Scientist: What should a binder do with a phenylalanine that sits on a target loop, with a glycine, an alanine and two prolines right behind it? That residue is the most distinctive feature of this site on the CheW-like domain-containing protein from Gammaproteobacteria. The sequences are these.
Target: MSSQSLDCYIIPSEPKPILLPVECVAEVVAQPVIDKLEKAPAKWMQGHVNWKGQRLPVMSYAGLLGTASDGKERPDPHLVVLNPIPNAARKAYSSLLCFGDIKRVTVEPNLEFGAPPQGGDRRYVEAVIKLGDKEFVVPKLTALSVAFAYF
Starting binder: MSERLRRRWAQLGGRAFFLRYSRNLLLNPDIRRVFDILNEIRDDDDDEEVERKLDEVERLIDRIIREEERRRR

Co-folded model of the target and the binder:
């Protein structure tokens, strides 16, 4: 195999969009119906959704980073259903709530790390990836799995 | 660290990211070690220490690639 590429989703988030390989995502669902928590213990805990007969937790990635705006009227909600971590002890689906258009991009092998996040909660960031003059945050999926366990 | 080393760090990081996800190596121990080392490096670290860490990252990446190519034969 002399050439390879990697398909990724670009998912709106704050302060930077998320870059996530498509194989990490089971489905992108427009206009999800979320059973919101009446009083959430934390901003990142959005509630639950029924997806393919399963009840999945829904989190805000920007909320985990401590970077979410608190605006309530956000257009174009989407649910990004995450596949279980391969070879993990628990094979649980989970999900992220985002607002705005989700795009698909093909990434070539010549990409670079961008500047690491400053002053934020780096526990949930695997890397910052630079594509051209734009930067994207790659979530640390193993850390997200731990956060989902507290739901 | 120097500008040369920062660029090397960025490029090795990109290679590691691509390798990890294009080859489905999310939990591979060597690739996890690569990311641990890359994330230890700070802008204000000494050049000699950064160069030593990046040399180790490059050796680990080369090892992973050799193992992957052997599996395909």
């Amino acid at each position: 195999m002399s050439s390879q590429s990697l398909d990724c989703y670009i998912i709106p988030s704050e302060p930077k969009p998320i870059l996530l390989p498509v194989e990490c995502v089971a489905e992108v669902v427009a206009q999800p119906v979320i059973d919101k928590l009446e009083k959430a213990p934390a901003k990142w805990m959005q509630g639950h959704v029924n997806w393919k007969g399963q009840r999945l937790p829904v989190m805000s990635y920007a909320g985990l980073l401590g970077t979410a705006s608190d605006g309530k009227e956000r257009p174009d909600p989407h649910l990004v259903v995450l596949n279980p971590i391969p070879n993990a002890a628990r094979k649980a689906y989970s999900s992220l709530l985002c607002f705005g258009d989700i795009k698909r991009v093909t990434v070539e092998p010549n990409l670079e790390f961008g500047a690491p996040p400053q002053g934020g909660d780096r526990r949930y960031v695997e890397a910052v990836i630079k594509l051209g003059d734009k930067e994207f945050v790659v979530p640390k999926l193993t850390a997200l799995s731990v956060a989902f366990a507290y739901f | 660290m120097s500008e040369r080393l920062r660029r090397r760090w960025a490029q090795l990081g990109g290679r590691a990211f691509f390798l990890r996800y294009s080859r489905n190596l999310l939990l591979n121990p060597d690739i996890r070690r690569v990311f641990d080392i890359l994330n230890e490096i700070r802008d204000d670290d000494d050049d000699e220490e950064v160069e030593r860490k990046l040399d180790e990252v490059e050796r680990l990446i080369d090892r992973i690639i050799r193992e992957e190519e052997r599996r395909r034969r």

Colleague: That residue is the target's Phe113, and the three-helix starting binder gathers around it. Binder residues Trp9 and Ala10 on helix 1 and Phe35 and Leu38 on helix 2 all lie against it, and Ala10 also shares a backbone-to-backbone hydrogen bond with it. Further along helix 1, Phe17, Phe18 and Tyr21 cover a greasy patch that includes the target's Leu6. Every structure and binding outcome here is computed by a structure prediction model, not measured, so whether any design really binds is unknown.

Scientist: Trial 1 is A10W+F18L+F35R+N39K. What do the old residues do, and what happens?

Colleague: Ala10 sits against Phe113. Phe18 covers the target's Gln4, Ser5, Leu6, Glu108, Pro109 and Leu111. Phe35 meets Phe113 and Glu126, while Asn39, on helix 2, only grazes Arg122 and Glu126. The set comes out far behind in the prediction, so the start remains the best design so far. The model finds no dependable placement, so there are no new contacts to read. Leucine may be too small to replace the ring at 18, but four replacements together can't be separated.

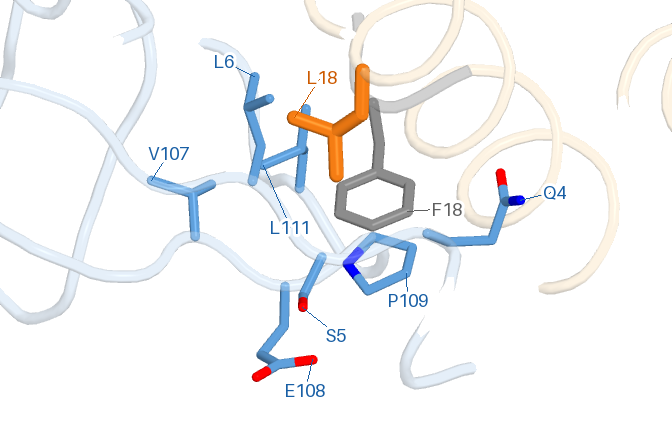
Close-up of F18L in trial 1, with the old side chain in gray, the new one in orange and the target's Gln4, Ser5, Leu6, Val107, Glu108, Pro109 and Leu111 in blue. Here and below, any dashes link polar atoms that lie close in one sampled model; the text follows the consensus of the predictions, so the two can differ.

Scientist: Trial 2 turns to the helix 1 glycines: G13D+G14M+R23T+F35W. What is there beforehand?

Colleague: Gly13 lightly touches Phe113, and Gly14 does the same with Leu111, Glu112 and Phe113. Arg23, near the end of helix 1, skims the target's Gln4, and Phe35 rests on Phe113 and Glu126. This combination is expected to hurt binding badly, and nothing is carried forward. Again no trustworthy pose emerges. Adding side chains where glycines run close to the target probably causes crowding.

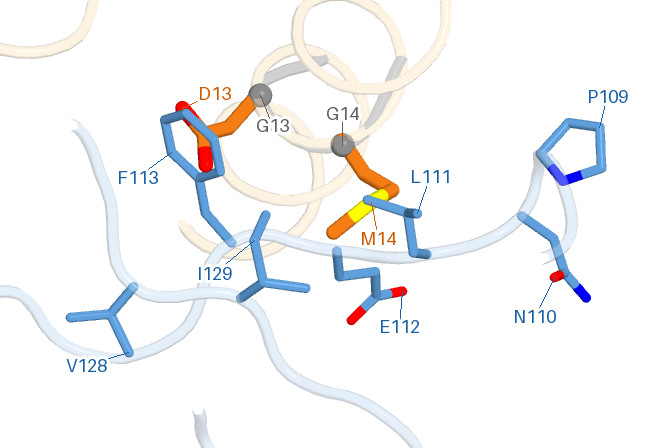
Close-up of G14M and G13D in trial 2, the variant laid onto the earlier design's pose, with the target's Pro109, Asn110, Leu111, Glu112, Phe113, Val128 and Ile129.

Scientist: And trial 3, A10M+R15K+R23L+R72N?

Colleague: Ala10 has its contact and backbone bond with Phe113. The other three make only slight contacts: Arg15 with Leu111, Arg23 with Gln4, and Arg72, on helix 3, with the target's Met1. The prediction puts this level with the best design so far, which stays unchanged. Met10 keeps the backbone bond and leans on Glu112, Leu23 settles against Met1, Lys15 still skims Leu111, and Asn72 has no steady contact. The unchanged Asn39 gains a side-chain hydrogen bond to Glu126's backbone. The contacts don't explain why these gains add nothing.

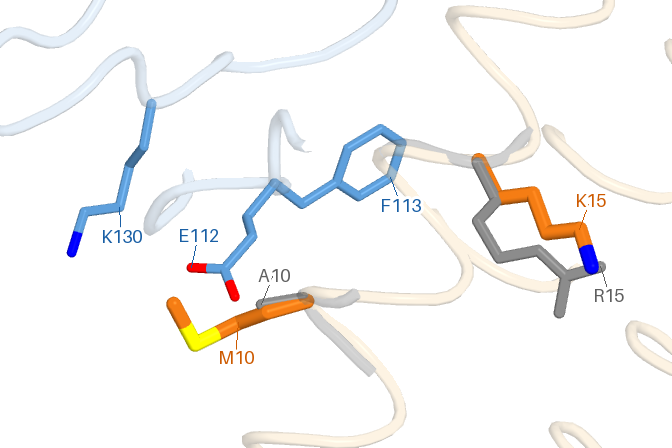
Close-up of A10M and R15K in trial 3, with the target's Glu112, Phe113 and Lys130.

Scientist: Trial 4 puts charge at position 10: A10E+R23E+N39H+R42Y. How does that go?

Colleague: Ala10, Arg23 and Asn39 start with the contacts already described, and Arg42, on helix 2, sits near the target's Arg122, like charge beside like. The variant comes out behind in the prediction, plainly though not drastically, and is dropped. Glu10 keeps the backbone bond and forms a salt bridge with Lys130, but it also sits near Glu112. His39 rests on Glu126 and bonds to its backbone, Tyr42 and Glu23 make only light contacts, and Phe17 loses Leu6. Repulsion between Glu10 and Glu112 may cancel what Lys130 offers.

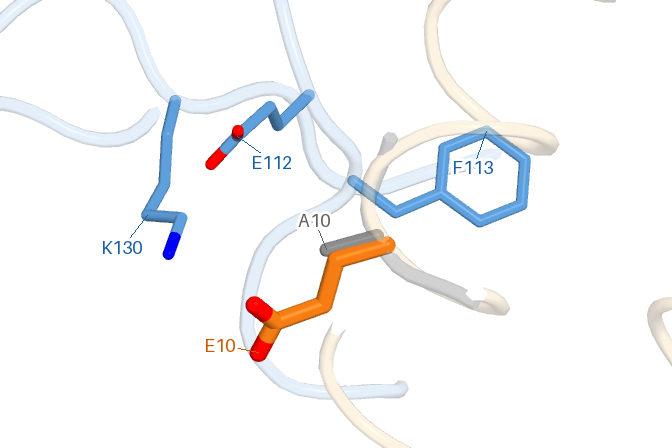
Close-up of A10E in trial 4, with the target's Glu112, Phe113 and Lys130.

Scientist: Trial 5 is a single replacement, R20K. What is Arg20 doing?

Colleague: It sits on helix 1 and forms a salt bridge with the target's Glu126. R20K is expected to help, and it is carried forward in the new best design so far. Lys20 makes the same salt bridge. Positive charge suits Glu126 either way, so the contacts don't show why lysine does better.

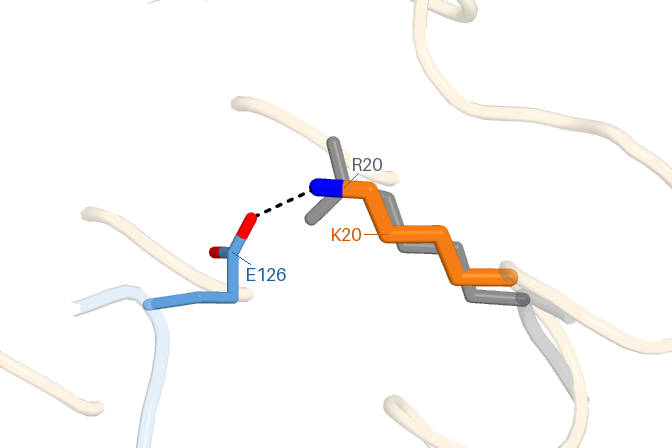
Close-up of R20K in trial 5, with the target's Glu126.

Scientist: On top of that, trial 6 makes G13E+F18L+S22I+L27F.

Colleague: Gly13 and Phe18 are as before. Ser22, on helix 1, just reaches Leu6, and Leu27, in the loop after that helix, lies on the target's Ile85, Asn87 and Ala88. The group comes out far behind in the prediction, and the best design so far stands. No reliable pose is available. The smaller leucine at 18 may again contribute, though its share can't be isolated.

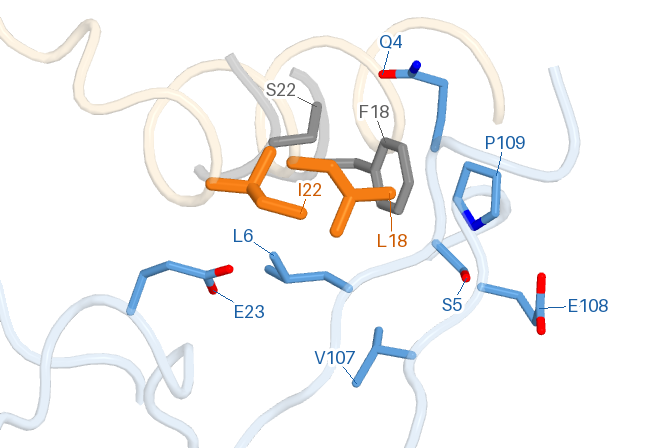
Close-up of F18L and S22I in trial 6, with the target's Gln4, Ser5, Leu6, Glu23, Val107, Glu108 and Pro109.

Scientist: Trial 7 is A10F+Q11A+F17L+N24E. What does Phe17 hold on to?

Colleague: Phe17 sits among the target's Leu6, Leu111, Ile129 and Val138. Ala10 touches Glu112 and Phe113, Gln11 lies on Glu112, and Asn24, in the loop, on Pro86. A large loss is predicted, and the set is discarded. This time the contacts are visible. Leu17 reaches only Ala127 and Val138, Ala11 hardly meets the target, Phe10 keeps the backbone bond, and Glu24 stays on Pro86. Tyr21 gains a hydrogen bond to Pro139's backbone, but Trp9 loses Phe113, Phe18 loses Gln4 and Leu27 loses Asn87. Leu17 is probably too small to fill the space Phe17 did.

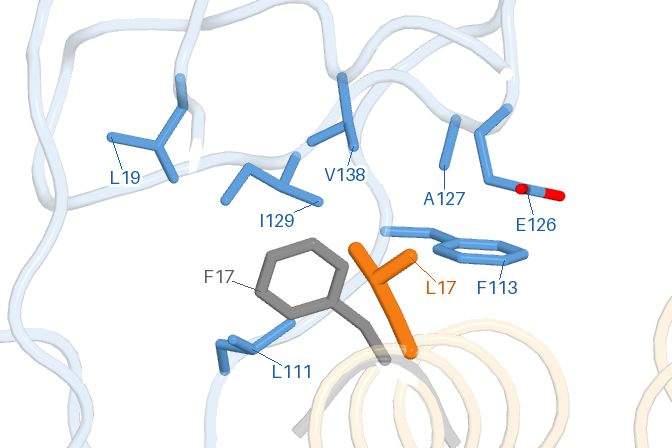
Close-up of F17L in trial 7, with the target's Leu19, Leu111, Phe113, Glu126, Ala127, Ile129 and Val138.

Scientist: Trial 8 changes one glycine by itself, G14V.

Colleague: Gly14 passes lightly by Leu111, Glu112 and Phe113. G14V alone is expected to hurt badly, so glycine stays. The model gives no firm placement, but with nothing else changed, the loss belongs to this position. Valine's bulk probably doesn't fit so close to the target.

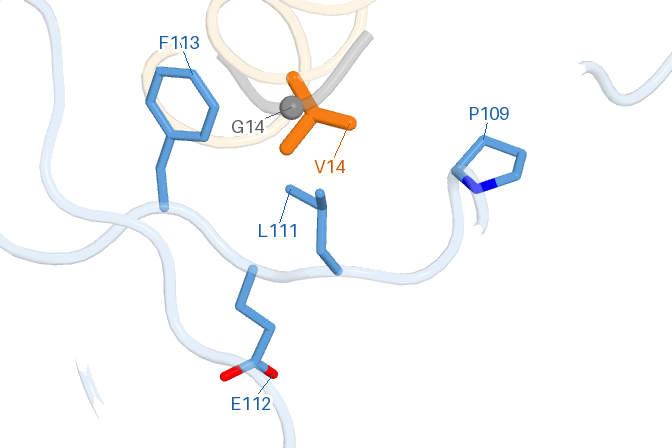
Close-up of G14V in trial 8, with the target's Pro109, Leu111, Glu112 and Phe113.

Scientist: Trial 9 combines G14M+F18N+N24I+F35Y. What is at stake?

Colleague: Gly14's close passage, Phe18's broad cover from Gln4 to Leu111, Asn24's contact with Pro86, and Phe35's with Phe113 and Glu126. The result is far behind in the prediction, and none of it is kept. No pose can be trusted. Asn18 puts a small polar group where a ring covered greasy residues, a likely part of the problem.

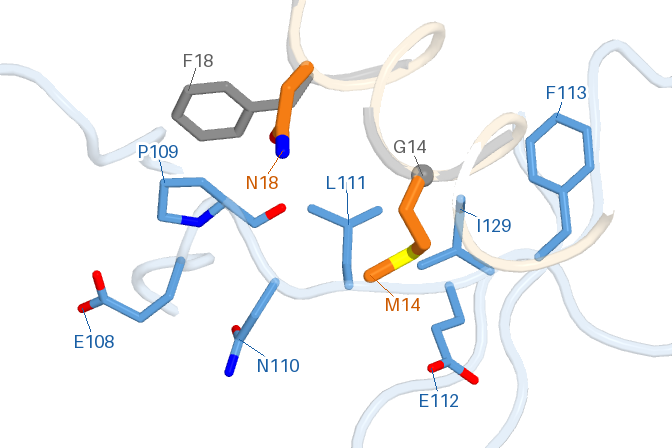
Close-up of F18N and G14M in trial 9, the variant laid onto the earlier design's pose, with the target's Glu108, Pro109, Asn110, Leu111, Glu112, Phe113 and Ile129.

Scientist: Trial 10 works mostly around the loop: S22T+L26S+L27E+N39E.

Colleague: Ser22 just reaches Leu6, Leu26 lies on Leu141, Leu27 covers Ile85, Asn87 and Ala88, and Asn39 skims Glu126. Together they come out ahead in the prediction, and all four are carried forward. Thr22 now rests on Leu6. Ser26 sits on Pro86, and its backbone hydrogen-bonds to Asn87. Glu27 also touches Pro86 and forms a salt bridge with Lys91, while Glu39 forms one with Lys140. Tyr21 gains a hydrogen bond to Glu126 but loses Cys24 and Val138, and Ala10 loses Glu112. Negative charges facing target lysines are a plausible source of the gain, but the credit is shared.

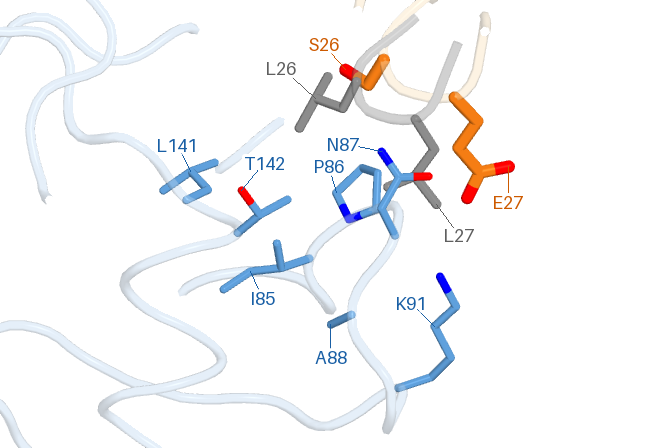
Close-up of L27E and L26S in trial 10, with the target's Ile85, Pro86, Asn87, Ala88, Lys91, Leu141 and Thr142.

Scientist: Trial 11 is R7L+F17Y+R23H+R32F. Does Phe17 still sit in the same place?

Colleague: Yes, against Leu6, Leu111, Ile129 and Val138. Arg7 has no lasting contact, Arg23 skims Gln4, and Arg32, on helix 2, lies on Asn87. The prediction is much worse, and the best design so far is unchanged. Tyr17 trades Leu6 for the target's Pro21, Phe32 stays on Asn87, and Leu7 and His23 make light contacts. Trp9 loses Gly114, and Ser26 loses its bond to Asn87. Tyrosine's hydroxyl may sit poorly among such greasy neighbors.

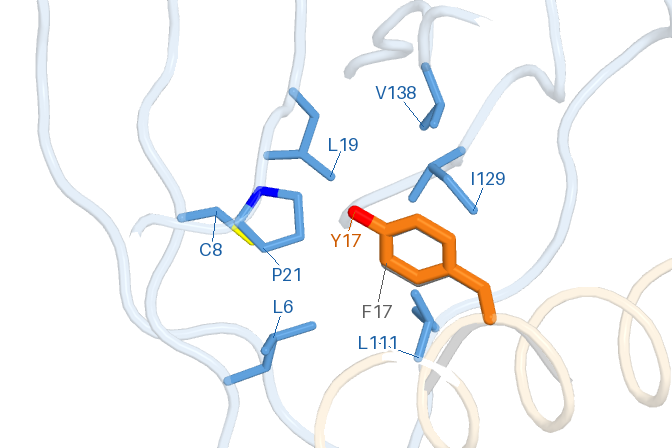
Close-up of F17Y in trial 11, with the target's Leu6, Cys8, Leu19, Pro21, Leu111, Ile129 and Val138.

Scientist: Trial 12 tests F35M alone. What does Phe35 touch by now?

Colleague: In the current design, mainly Glu126. The replacement makes next to no difference in the prediction, so phenylalanine stays. Met35 rests on Glu126 too. Both side chains are sizeable and nonpolar, which may be why they are interchangeable here.

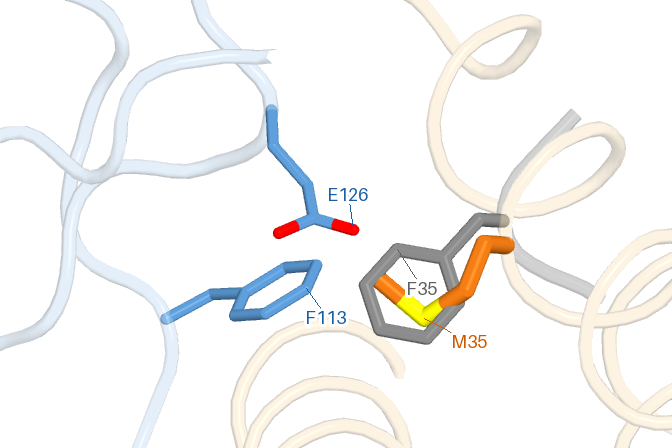
Close-up of F35M in trial 12, with the target's Phe113 and Glu126.

Scientist: Trial 13 is F17I+Y21V+E27W+R42P.

Colleague: Phe17 holds its greasy pocket. Tyr21 lies on Leu6 and the target's Pro21 and hydrogen-bonds to Glu126, Glu27 has Pro86 and Lys91, and Arg42 sits near Arg122. This is expected to hurt badly, and the set is rejected. The pose is too uncertain to read. Losing two aromatic rings to smaller side chains is a likely contributor.

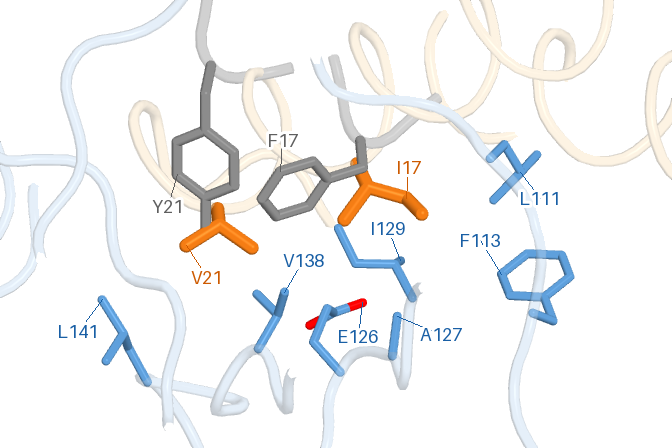
Close-up of F17I and Y21V in trial 13, with the target's Leu111, Phe113, Glu126, Ala127, Ile129, Val138 and Leu141.

Scientist: Trial 14 stays on helix 1, with A10P+Q11E+G13D+K20L.

Colleague: Ala10 holds its backbone bond to Phe113, Gln11 lies on Glu112, Gly13 skims Phe113, and Lys20 has its salt bridge with Glu126. The variant falls far behind in the prediction, and nothing changes in the best design so far. No clear placement comes out. Proline fits poorly inside a helix, so Pro10 may well disturb this one.

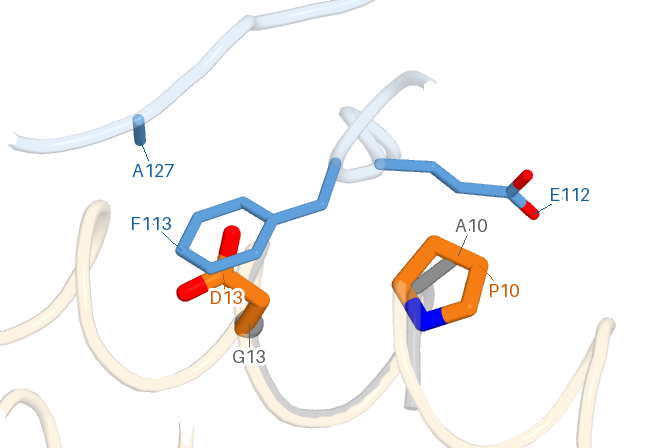
Close-up of A10P and G13D in trial 14, the variant laid onto the earlier design's pose, with the target's Glu112, Phe113 and Ala127.

Scientist: Trial 15 is R6F+F18Y+R23Y+D44E. What do those four contribute beforehand?

Colleague: Phe18 has its broad cover, and Arg23 skims Gln4. Arg6, early in helix 1, and Asp44, in a loop, have no steady contact. The set is expected to help, and all four are carried forward. Phe6 now rests on Ala115. Tyr18 stays on Leu6, Glu108, Pro109 and Leu111, and its side chain hydrogen-bonds to Gln4's backbone. Tyr23 still only skims Gln4, and Glu44 touches nothing steadily. Elsewhere, Phe17 gains the target's Pro21, Tyr21 gains Glu23 but loses its bond to Glu126, Arg42 reaches Pro116, and Trp9 loses Gly114. Tyr18 keeps the ring and adds a polar contact, a plausible but unisolated part of the gain.

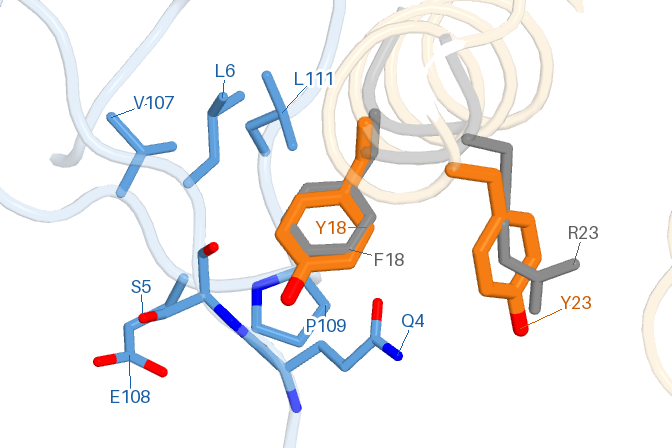
Close-up of F18Y and R23Y in trial 15, with the target's Gln4, Ser5, Leu6, Val107, Glu108, Pro109 and Leu111.

Scientist: Trial 16 is Q11K+Y21L+S26F+E39S.

Colleague: Gln11 lies on Glu112, and Tyr21 on Leu6, Cys24 and the target's Pro21 and Glu23. Ser26 has Pro86 and its backbone bond to Asn87, and Glu39 has its salt bridge with Lys140. The prediction drops sharply, and all four are dropped. There is no dependable pose. Ser39 can't offer Lys140 an opposite charge, which may be part of the loss.

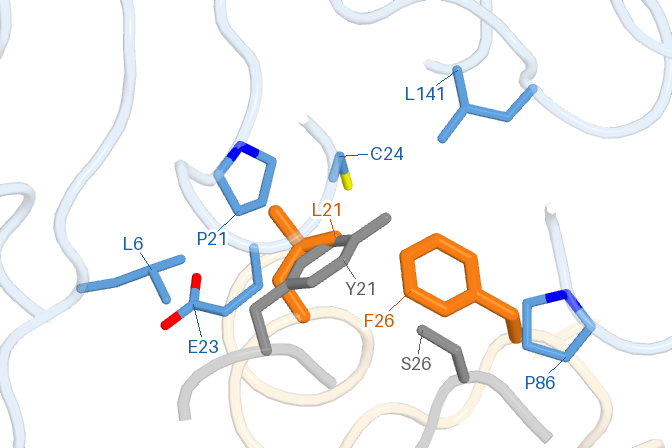
Close-up of Y21L and S26F in trial 16, with the target's Leu6, Pro21, Glu23, Cys24, Pro86 and Leu141.

Scientist: And trial 17, Q11R+R32I+R42Q+E48D?

Colleague: Gln11 lies on Glu112, and Arg32 rests on Asn87 and hydrogen-bonds to it. Arg42 touches Pro116, bonds to Val125's backbone and sits near Arg122. Glu48, on helix 3, has no steady contact. The variant comes out about even, so it isn't adopted. Arg11 stays on Glu112, Ile32 barely meets Asn87, and Asp48 touches nothing steadily. Gln42 keeps Pro116 and hydrogen-bonds to Arg122 but loses Val125, while Tyr21 regains its bond to Glu126. Gains and losses may simply balance.

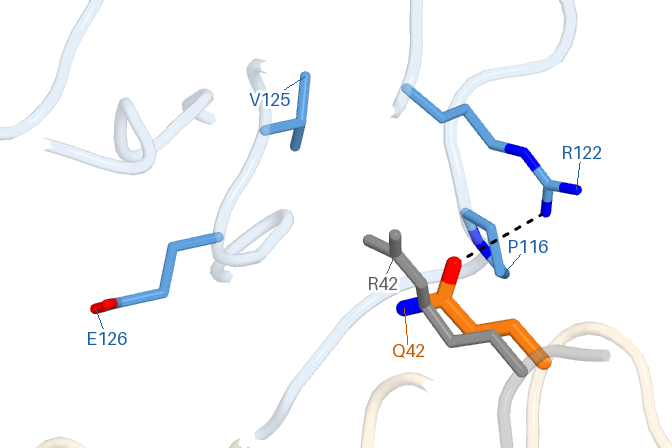
Close-up of R42Q in trial 17, with the target's Pro116, Arg122, Val125 and Glu126.

Scientist: So which design stands at the end?

Colleague: The one from trial 15, which carries R6F+F18Y+R20K+S22T+R23Y+L26S+L27E+N39E+D44E and is predicted to bind far better than the start.
Final binder: MSERLFRRWAQLGGRAFYLKYTYNLSENPDIRRVFDILEEIRDEDDDEEVERKLDEVERLIDRIIREEERRRR

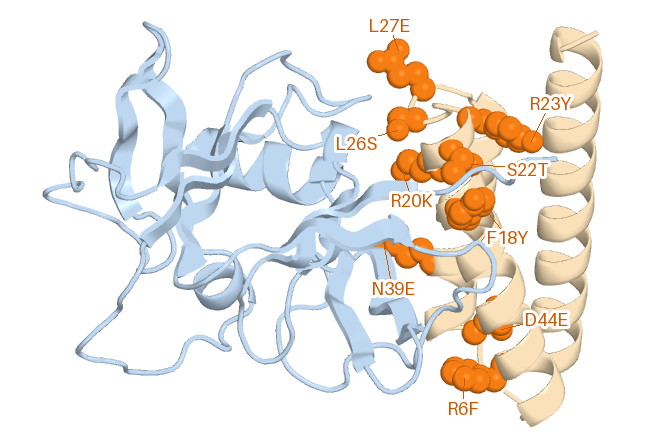
The whole final complex, with the target in pale blue, the binder in pale orange and the side chains that differ from the start as orange spheres.

Scientist: What does this target want from a binder?

Colleague: The predictions favor a helix 1 that runs close to Phe113. Position 14 should stay glycine, since valine alone is enough for a large predicted loss. Gly13 probably should too, though its acidic replacements always came in groups. Position 10 suits a small residue. Methionine is tolerated in company, while glutamate, phenylalanine, tryptophan and proline all appear in losing sets.

Position 17 favors phenylalanine among Leu6, Leu111, Ile129 and Val138: leucine, isoleucine and tyrosine all sit in sets that fall far behind. Position 18 seems to want an aromatic ring, with tyrosine in a winning set and leucine and asparagine in losing ones. Tyr21 also looks worth keeping, as valine and leucine fare badly there in groups.

Charge matters around the edges. Position 20 wants a positive side chain for Glu126, and lysine is the one clean single gain. Glutamate at 39 suits Lys140, and serine at 26 with glutamate at 27 suits the stretch near Pro86, though these arrived together. In the final model, Glu27 keeps Pro86 but no longer shows its salt bridge with Lys91. Position 35 is more forgiving, since methionine alone matches phenylalanine.

What to avoid, then, is bulk at Gly14, small or polar replacements for the rings at 17 and 18, and proline within the helices, with the last two less certain because they were never tried alone.